Engineer: The target is a type II toxin-antitoxin system HicA family toxin from Pseudomonadota: MRYYLSTGKQDKNITAMRNNPRDWRIEQLESVAAHAGLKVRKNGGSLVVIQRDGCPLEVCVPARKPIKAVYVLQLLALIDWSPD

The starting antibody Fv, numbered sequentially along its heavy (HC) and light (LC) chains, is: VH: EVQLQESGPSLVKPSQTLSLTCSVTGDSVSRNIWSWIRKFPGNKLEYMGYIDYNDDTEYHPSLKSRISITRDTSKNQYYLQLNSVTTEDTATYYCARYPLEYWGQGTSVTVSS VL: DIVLTQSPATLSVTPGDSVSLSCRASQSVSAWLHWYQQKSHESPRLLIKYASTLESGIPSRFSGSGSGTDFTLSINSVETEDFGMYFCQQGKPDLLTFGGGTKLEIK

Modelled complex:
Amino acid sequence: MRYYLSTGKQDKNITAMRNNPRDWRIEQLESVAAHAGLKVRKNGGSLVVIQRDGCPLEVCVPARKPIKAVYVLQLLALIDWSPD
Amino acid sequence: EVQLQESGPSLVKPSQTLSLTCSVTGDSVSRNIWSWIRKFPGNKLEYMGYIDYNDDTEYHPSLKSRISITRDTSKNQYYLQLNSVTTEDTATYYCARYPLEYWGQGTSVTVSS
Amino acid sequence: DIVLTQSPATLSVTPGDSVSLSCRASQSVSAWLHWYQQKSHESPRLLIKYASTLESGIPSRFSGSGSGTDFTLSINSVETEDFGMYFCQQGKPDLLTFGGGTKLEIK
């Protein structure tokens, strides 16, 4: 149950990102990624790299503000990826 | 069903501005990211650029001095302007929704005296 | 710019043949590599996304493989409706690029 309550906020954020991928902060992308079970690493301080086990996709988000919508859309594609 | 349809002149004179319209149905141009692509004679494709929901644009570096992508959310349309055209701008122009799962049918534009 | 080099430029085959089309990127695109088919006077049609994921509605004779810089589109037992142009497209950076294309034509 504790995980369910914690994940409810990030499920709402994922839905909101799908409806409007603008105005998100890098910390929010990291939290959504962690919630979705994705691995997050910081590469040289200027990039945040997000990857999913078994998925060949890497999302490389410039840590500079503002976060462009294309990177939110790439994160959503990584979240939606399945190993079919 | 998301549909995109290009419209505009089929013939433009050198040094003039090419202006194209993309009309969108089944989705809103106020959301998502909207792109222009062109195909040259010889089947070479070029991604020209996009406009996002914040009116932020990104353009191909070779076009930055001449290109403008804009939108009108009340008409559910977005637009391409390409200034100072030459015969090298002769191509079929496509509108498409990023990440390019939906394309218009394309409109052929010839730049000729 | 990331340059995508497709080979061969033209591939002449008989229906029933199996073929492979190559796309090579000038730098790694991880798996942000997509394949499109374009027939004369039509818009491009997405076949394969993310290097290997078959798009809904695309026949299973199409498959994709690779990651990083070397990618392959395979067609097992080419059918008459498969003739046309095939393009790879990379989408890792926010400025997408296309390969030069491979023309698949009837022998």
């Amino acid at each position: 149950m504790r995980y369910y309550l914690s994940t409810g906020k990030q499920d709402k954020n994922i839905t909101a990102m799908r409806n409007n991928p603008r105005d998100w902060r890098i910390e929010q992308l990291e939290s959504v990624a962690a919630h979705a079970g994705l691995k997050v690493r910081k590469n040289g301080g200027s990039l945040v790299v997000i990857q999913r086990d078994g998925c060949p996709l890497e999302v490389c988000v410039p840590a500079r503000k503002p976060i462009k919508a294309v990177y939110v859309l790439q994160l959503l594609a990584l979240i939606d990826w399945s190993p079919d | 069903e998301v549909q995109l349809q290009e419209s505009g002149p089929s013939l433009v004179k050198p040094s003039q501005t090419l202006s194209l319209t993309c009309s969108v149905t089944g989705d809103s141009v106020s959301r998502n990211i909207w792109s222009w692509i062109r195909k040259f004679p010889g089947n070479k494709l070029e991604y020209m650029g996009y406009i996002d929901y914040n009116d932020d644009t990104e353009y191909h570096p070779s076009l930055k001095s001449r290109i403008s992508i804009t939108r009108d959310t009340s008409k559910n349309q977005y637009y391409l302007q390409l200034n100072s055209v030459t015969t090298e701008d002769t191509a079929t122009y496509y509108c498409a929704r990023y990440p390019l799962e939906y394309w218009g049918q394309g409109t052929s534009v010839t730049v000729s005296s | 710019d990331i340059v995508l080099t497709q080979s061969p430029a033209t591939l002449s085959v008989t229906p029933g043949d199996s073929v492979s089309l190559s796309c090579r990127a000038s730098q790694s695109v991880s798996a942000w590599l997509h394949w499109y088919q374009q027939k004369s006077h039509e818009s491009p049609r997405l076949l394969i996304k993310y290097a290997s994921t078959l798009e809904s509605g695309i026949p299973s004779r199409f498959s994709g493989s690779g990651s990083g810089t070397d990618f392959t589109l395979s067609i097992n037992s080419v059918e008459t409706e498969d003739f046309g142009m095939y393009f790879c497209q990379q989408g890792k950076p926010d400025l997408l690029t296309f390969g030069g294309g491979t023309k698949l034509e009837i022998k």

Analyst: Every structure and binding outcome here comes from prediction, not measurement.

Engineer: What does HC p.Tyr98Ser do in CDR-H3?

Analyst: Predicted binding is weaker. The tyrosine rests against Val70 and Leu73 on a target helix, while serine makes no lasting contact, probably leaving that hydrophobic patch uncovered. HC Tyr53 also loses target Asn20, although LC Ser30 gains a hydrogen bond to the backbone of target Pro56.

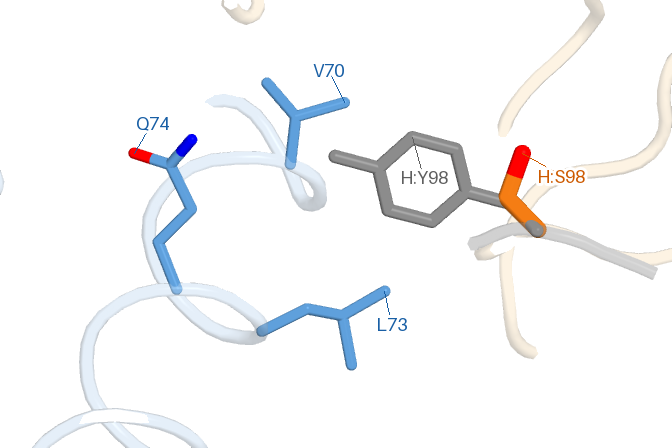
HC p.Tyr98Ser, with the old side chain gray, the new one orange, and target Val70, Leu73 and Gln74 blue. Dashes in these pictures mark polar contacts in a single prediction; the description keeps to bonds found in a majority of the models.

Engineer: And proline there, HC p.Tyr98Pro?

Analyst: This mutant also has weaker predicted binding than the parent sequence. Proline gives up the same two contacts. Others appear, including HC Arg31 against target Asn19 and HC Asp52 against target Ala69, but they apparently cannot replace the aromatic ring.

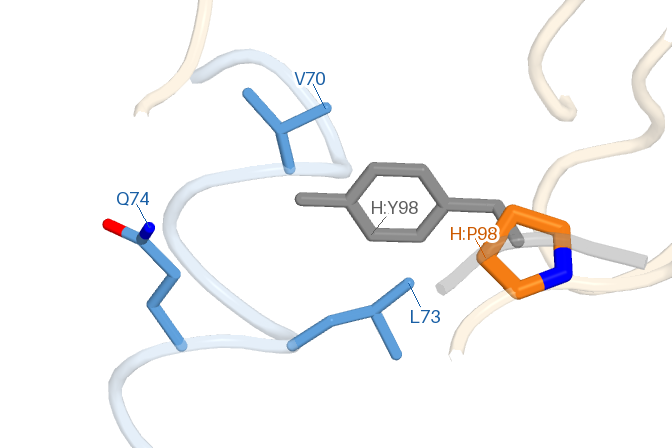
HC p.Tyr98Pro beside target Val70, Leu73 and Gln74.

Engineer: What about HC p.Tyr53Asp in CDR-H2?

Analyst: It weakens predicted binding. Tyrosine lies across target Asn20, Pro21, Arg22 and Ala69. Aspartate keeps Pro21 and Arg22, and its backbone hydrogen-bonds to Arg22, but it loses the other two. The salt bridge from LC Asp94 to target Lys68 also goes. A charged group may suit this partly nonpolar spot poorly.

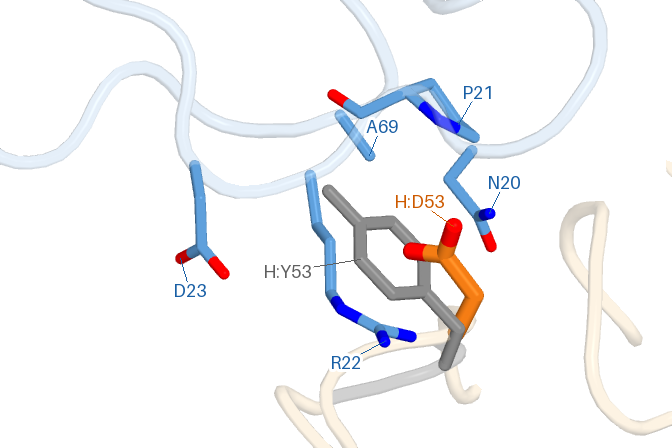
HC p.Tyr53Asp with target Asn20, Pro21, Arg22 and Ala69.

Engineer: How does LC p.Thr53Val fare in CDR-L2?

Analyst: Predicted binding is about the same. Threonine only grazes target Trp81 and valine has no stable contact, so the hydroxyl seems to contribute little.

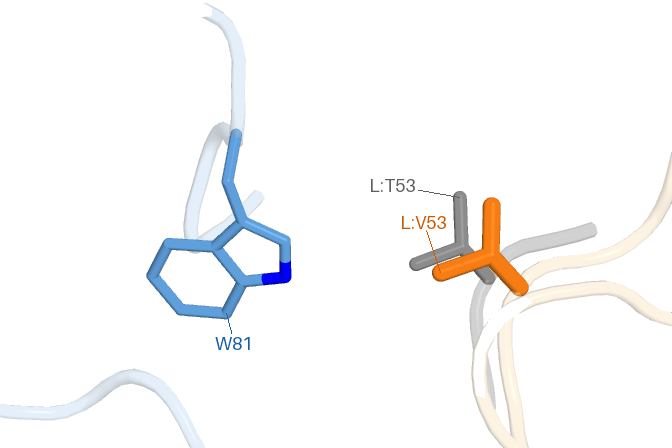
LC p.Thr53Val near target Trp81.

Engineer: Back in CDR-H2, what about HC p.Tyr53Met?

Analyst: There is little change in predicted binding. Methionine keeps target Pro21, Arg22 and Ala69. The target Asn20 contact and the LC Asp94 salt bridge disappear, as with aspartate, which suggests that aspartate's trouble is its charge or the loss of Ala69.

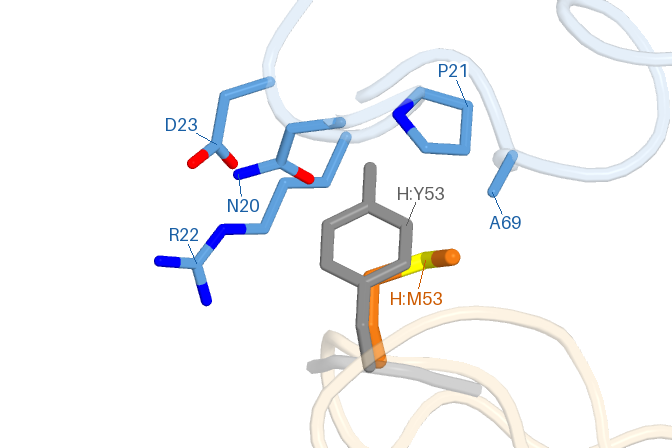
HC p.Tyr53Met with target Asn20, Pro21, Arg22 and Ala69.

Engineer: What happens with HC p.Tyr98Trp?

Analyst: Predicted binding holds roughly level. Tryptophan covers target Val70 and Leu73 as tyrosine does. Set beside serine and proline, this suggests that the patch needs a large side chain, with no benefit from a second ring.

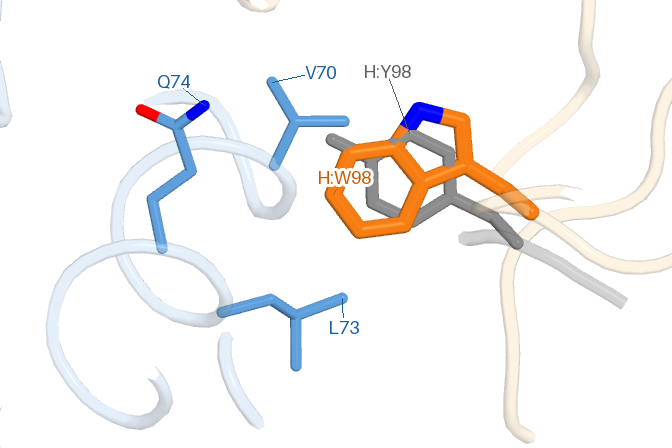
HC p.Tyr98Trp beside target Val70, Leu73 and Gln74.

Engineer: And LC p.Ala31Phe in CDR-L1?

Analyst: Predicted binding is far weaker. Alanine's methyl group sits against Pro56 and Leu57 in a target loop. A phenyl ring may simply not fit, but the mutant cannot be placed reliably on the target, so no contacts confirm that.

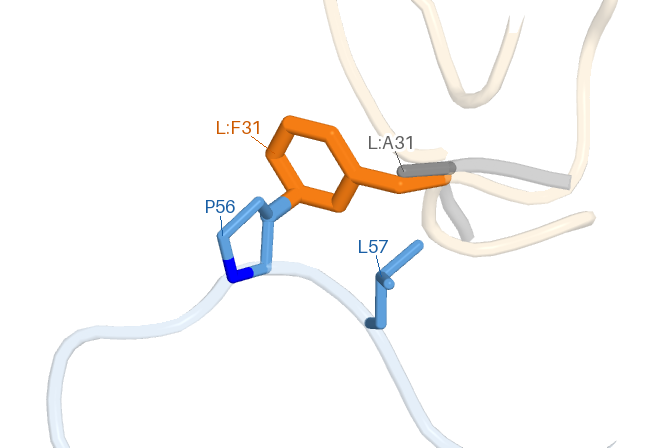
LC p.Ala31Phe with target Pro56 and Leu57.

Engineer: Next door, what does LC p.Ser30Met do?

Analyst: The mutant is predicted to bind more weakly. Serine hydrogen-bonds to the backbone of target Glu58, whereas methionine only leans on that residue. An exposed backbone probably favors a small polar partner.

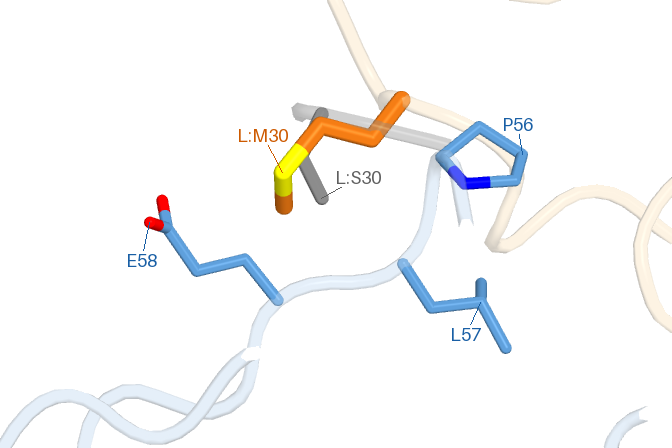
LC p.Ser30Met alongside target Pro56, Leu57 and Glu58.

Engineer: How about LC p.Thr53Ala?

Analyst: Predicted binding hardly moves, so the parent sequence is still the starting one. Like valine, alanine drops the faint touch on target Trp81. HC Tyr53 also loses target Asn20, at no evident cost.

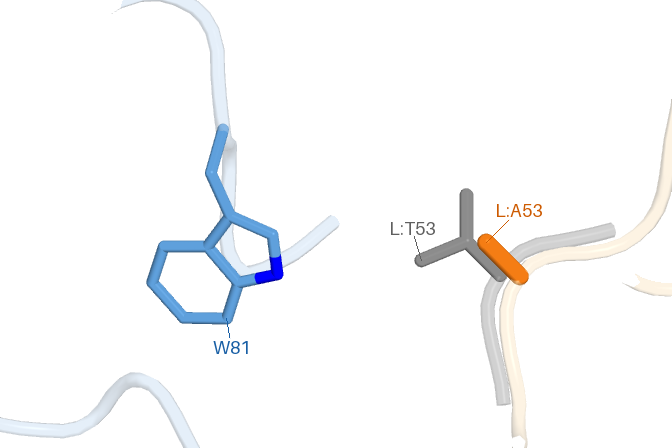
LC p.Thr53Ala near target Trp81.

Engineer: What comes of LC p.Asp94Pro in CDR-L3?

Analyst: Predicted binding is stronger, and this mutant becomes the parent sequence. Aspartate's salt bridge to target Lys68 is lost and proline merely brushes target Tyr71, so the local contacts do not explain the gain. Elsewhere, LC Ser30 settles against target Glu58, and LC Ala31 forms a backbone-to-backbone hydrogen bond with target Pro56. Proline may stiffen the loop and help seat the light chain.

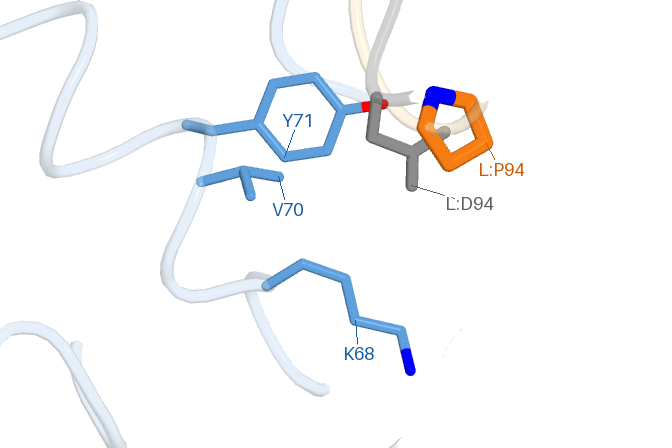
LC p.Asp94Pro with target Lys68, Val70 and Tyr71.

Engineer: In the same loop, what about LC p.Lys92Arg?

Analyst: Predicted binding is similar to that of the new parent sequence, so lysine stays. Both side chains skim target Gln74, and arginine also grazes target Cys60. With the charge preserved and the contacts marginal, little seems to be at stake.

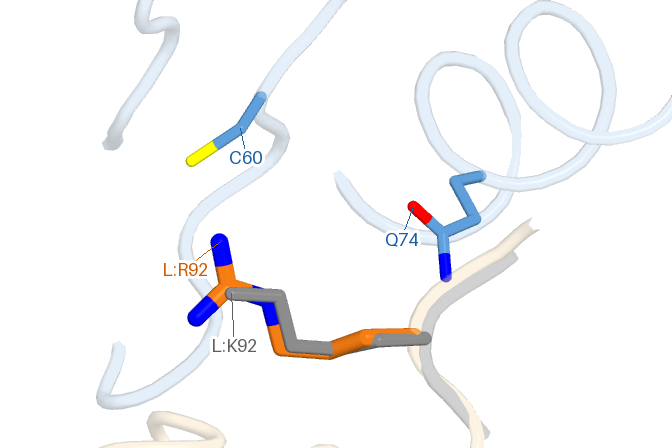
LC p.Lys92Arg near target Cys60 and Gln74.

Engineer: And HC p.Asp52Asn in CDR-H2?

Analyst: That mutation makes predicted binding far weaker. Aspartate only lightly touches target Arg22 and Ala69, and the mutant has no trustworthy modelled arrangement, so contacts do not account for the drop. Since asparagine is similar in size but neutral, the charge may matter, perhaps by attracting Arg22 or organizing the binder's loop.

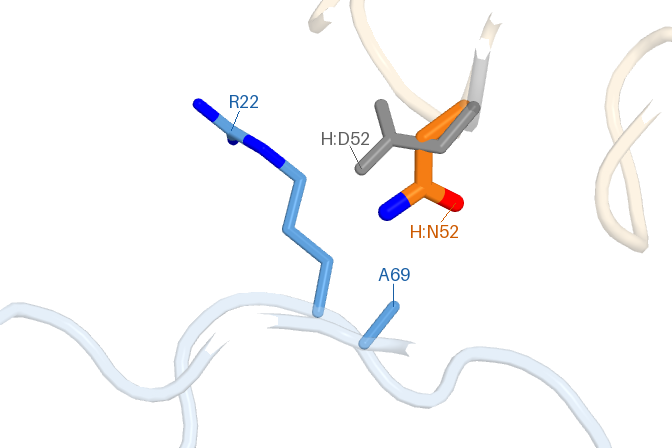
HC p.Asp52Asn with target Arg22 and Ala69.

Engineer: What does LC p.Thr53Lys do?

Analyst: It strengthens predicted binding and joins LC Pro94 in the parent sequence. Threonine has no steady contact in this background, while lysine lies along target Trp81 and hydrogen-bonds to the backbone of target Ser82. HC Asn54 also gains a hydrogen bond to target Asp23. Lysine's length and charged tip probably let it engage the target's C-terminal tail, which valine and alanine do not.

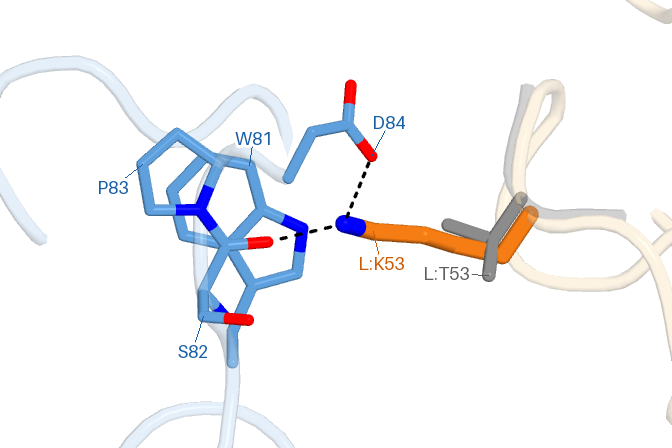
LC p.Thr53Lys beside target Trp81, Ser82, Pro83 and Asp84.

Engineer: How does HC p.Tyr53Pro fare?

Analyst: Binding is predicted to be stronger, so the parent sequence takes this mutation too. Proline keeps tyrosine's contacts with target Pro21, Arg22 and Ala69, and its backbone hydrogen-bonds to Arg22. HC Arg31 now hydrogen-bonds to target Asn19 and rests on target Asn20. Against that, HC Tyr50 leaves target Val70, LC Ala31 loses its hydrogen bond to target Pro56, and framework HC Arg71 approaches the like-charged target Arg22.

Aspartate at HC 53 makes the same backbone bond, so that bond alone is unlikely to be the reason. Proline may help by combining it with nonpolar packing and a more rigid loop.

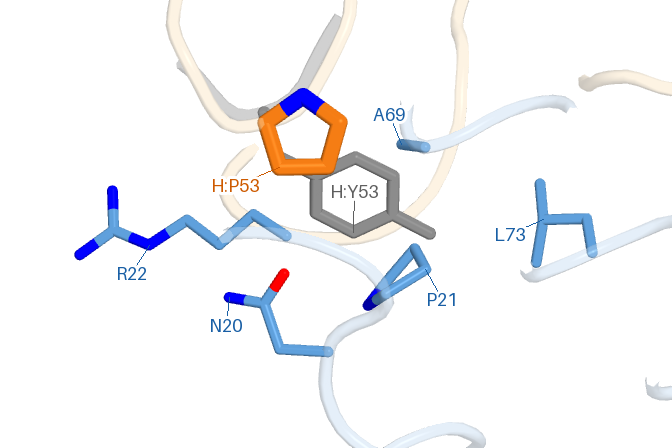
HC p.Tyr53Pro with target Asn20, Pro21, Arg22 and Ala69.

Engineer: What about LC p.Trp32Tyr in CDR-L1?

Analyst: Predicted binding becomes far weaker. Tryptophan spans target Leu57, Glu58, Val59, Gln74 and Ala77 and hydrogen-bonds to the Glu58 backbone. Tyrosine keeps that bond but misses Val59 and Ala77. LC Ala31 also loses target Leu57, and the hydrogen bonds from LC Ser30 to target Glu58 and HC Arg31 to target Asn19 vanish. The larger indole seems necessary to fill the space between the target's loop and helix.

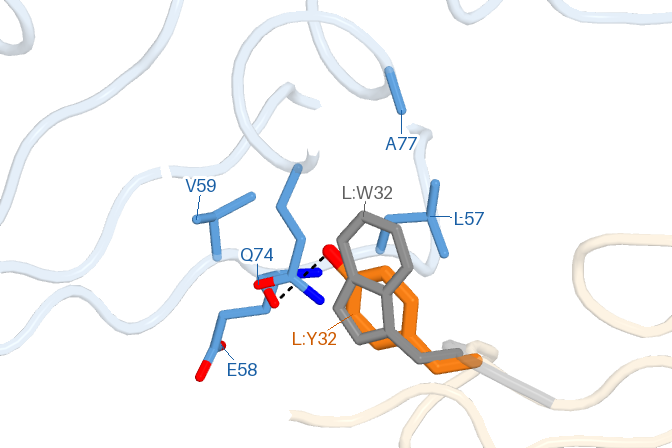
LC p.Trp32Tyr among target Leu57, Glu58, Val59, Gln74 and Ala77.

Engineer: And LC p.Val29Ile in the same loop?

Analyst: Predicted binding is essentially unchanged, and valine stays. Neither residue has a lasting contact with the target, so the extra carbon apparently matters little.

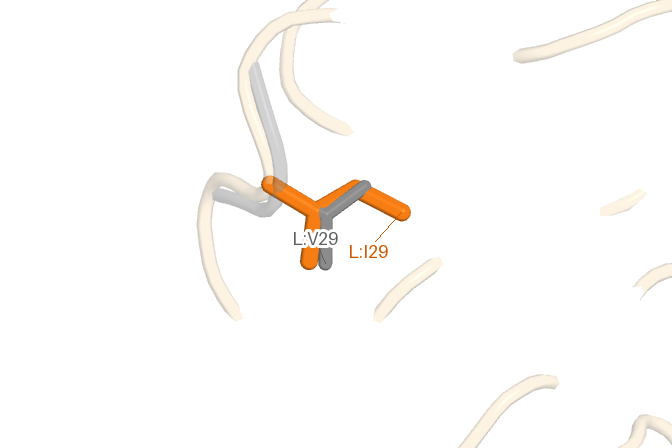
LC p.Val29Ile, with no target residue close enough to draw.

Engineer: Which design comes out best overall?

Analyst: The one carrying LC p.Asp94Pro, LC p.Thr53Lys and HC p.Tyr53Pro. Its predicted binding is far stronger than at the start, and its interface is modelled with confidence. Its sequence is: VH: EVQLQESGPSLVKPSQTLSLTCSVTGDSVSRNIWSWIRKFPGNKLEYMGYIDPNDDTEYHPSLKSRISITRDTSKNQYYLQLNSVTTEDTATYYCARYPLEYWGQGTSVTVSS VL: DIVLTQSPATLSVTPGDSVSLSCRASQSVSAWLHWYQQKSHESPRLLIKYASKLESGIPSRFSGSGSGTDFTLSINSVETEDFGMYFCQQGKPPLLTFGGGTKLEIK

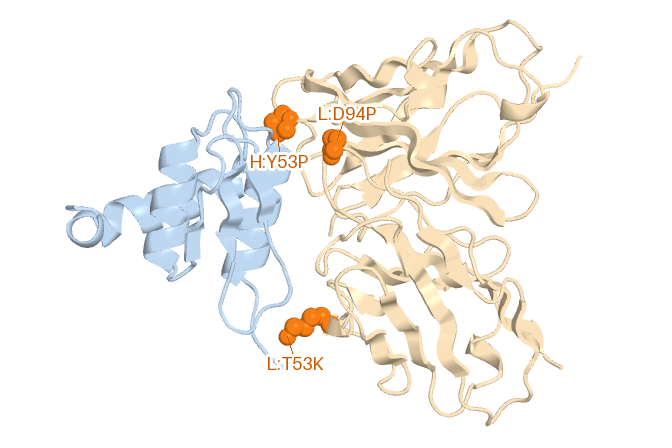
The final complex, with the target pale blue, the binder pale orange, and side chains that differ from the start as orange spheres.

Engineer: So what does this target want from a binder?

Analyst: The predictions favor hydrophobic cover for target Val70 and Leu73, supplied by HC Ile33 and a large aromatic at HC 98. They favor tryptophan at LC 32 between loop and helix, with LC Tyr50 also covering target Leu57 and Ala77. Alongside, LC 30 does best as a small hydrogen-bonding residue and LC 31 as a compact one.

At the edges, they favor proline at HC 53 against target Pro21, Arg22 and Ala69, and lysine at LC 53, which in the final design also forms a salt bridge with target Asp84. Proline is preferred at LC 94, with target Lys68 ending up paired with HC Asp56.

They argue against shrinking HC Tyr98 or LC Trp32, putting bulky nonpolar residues at LC 30 or 31, placing aspartate at HC 53, or neutralizing HC Asp52.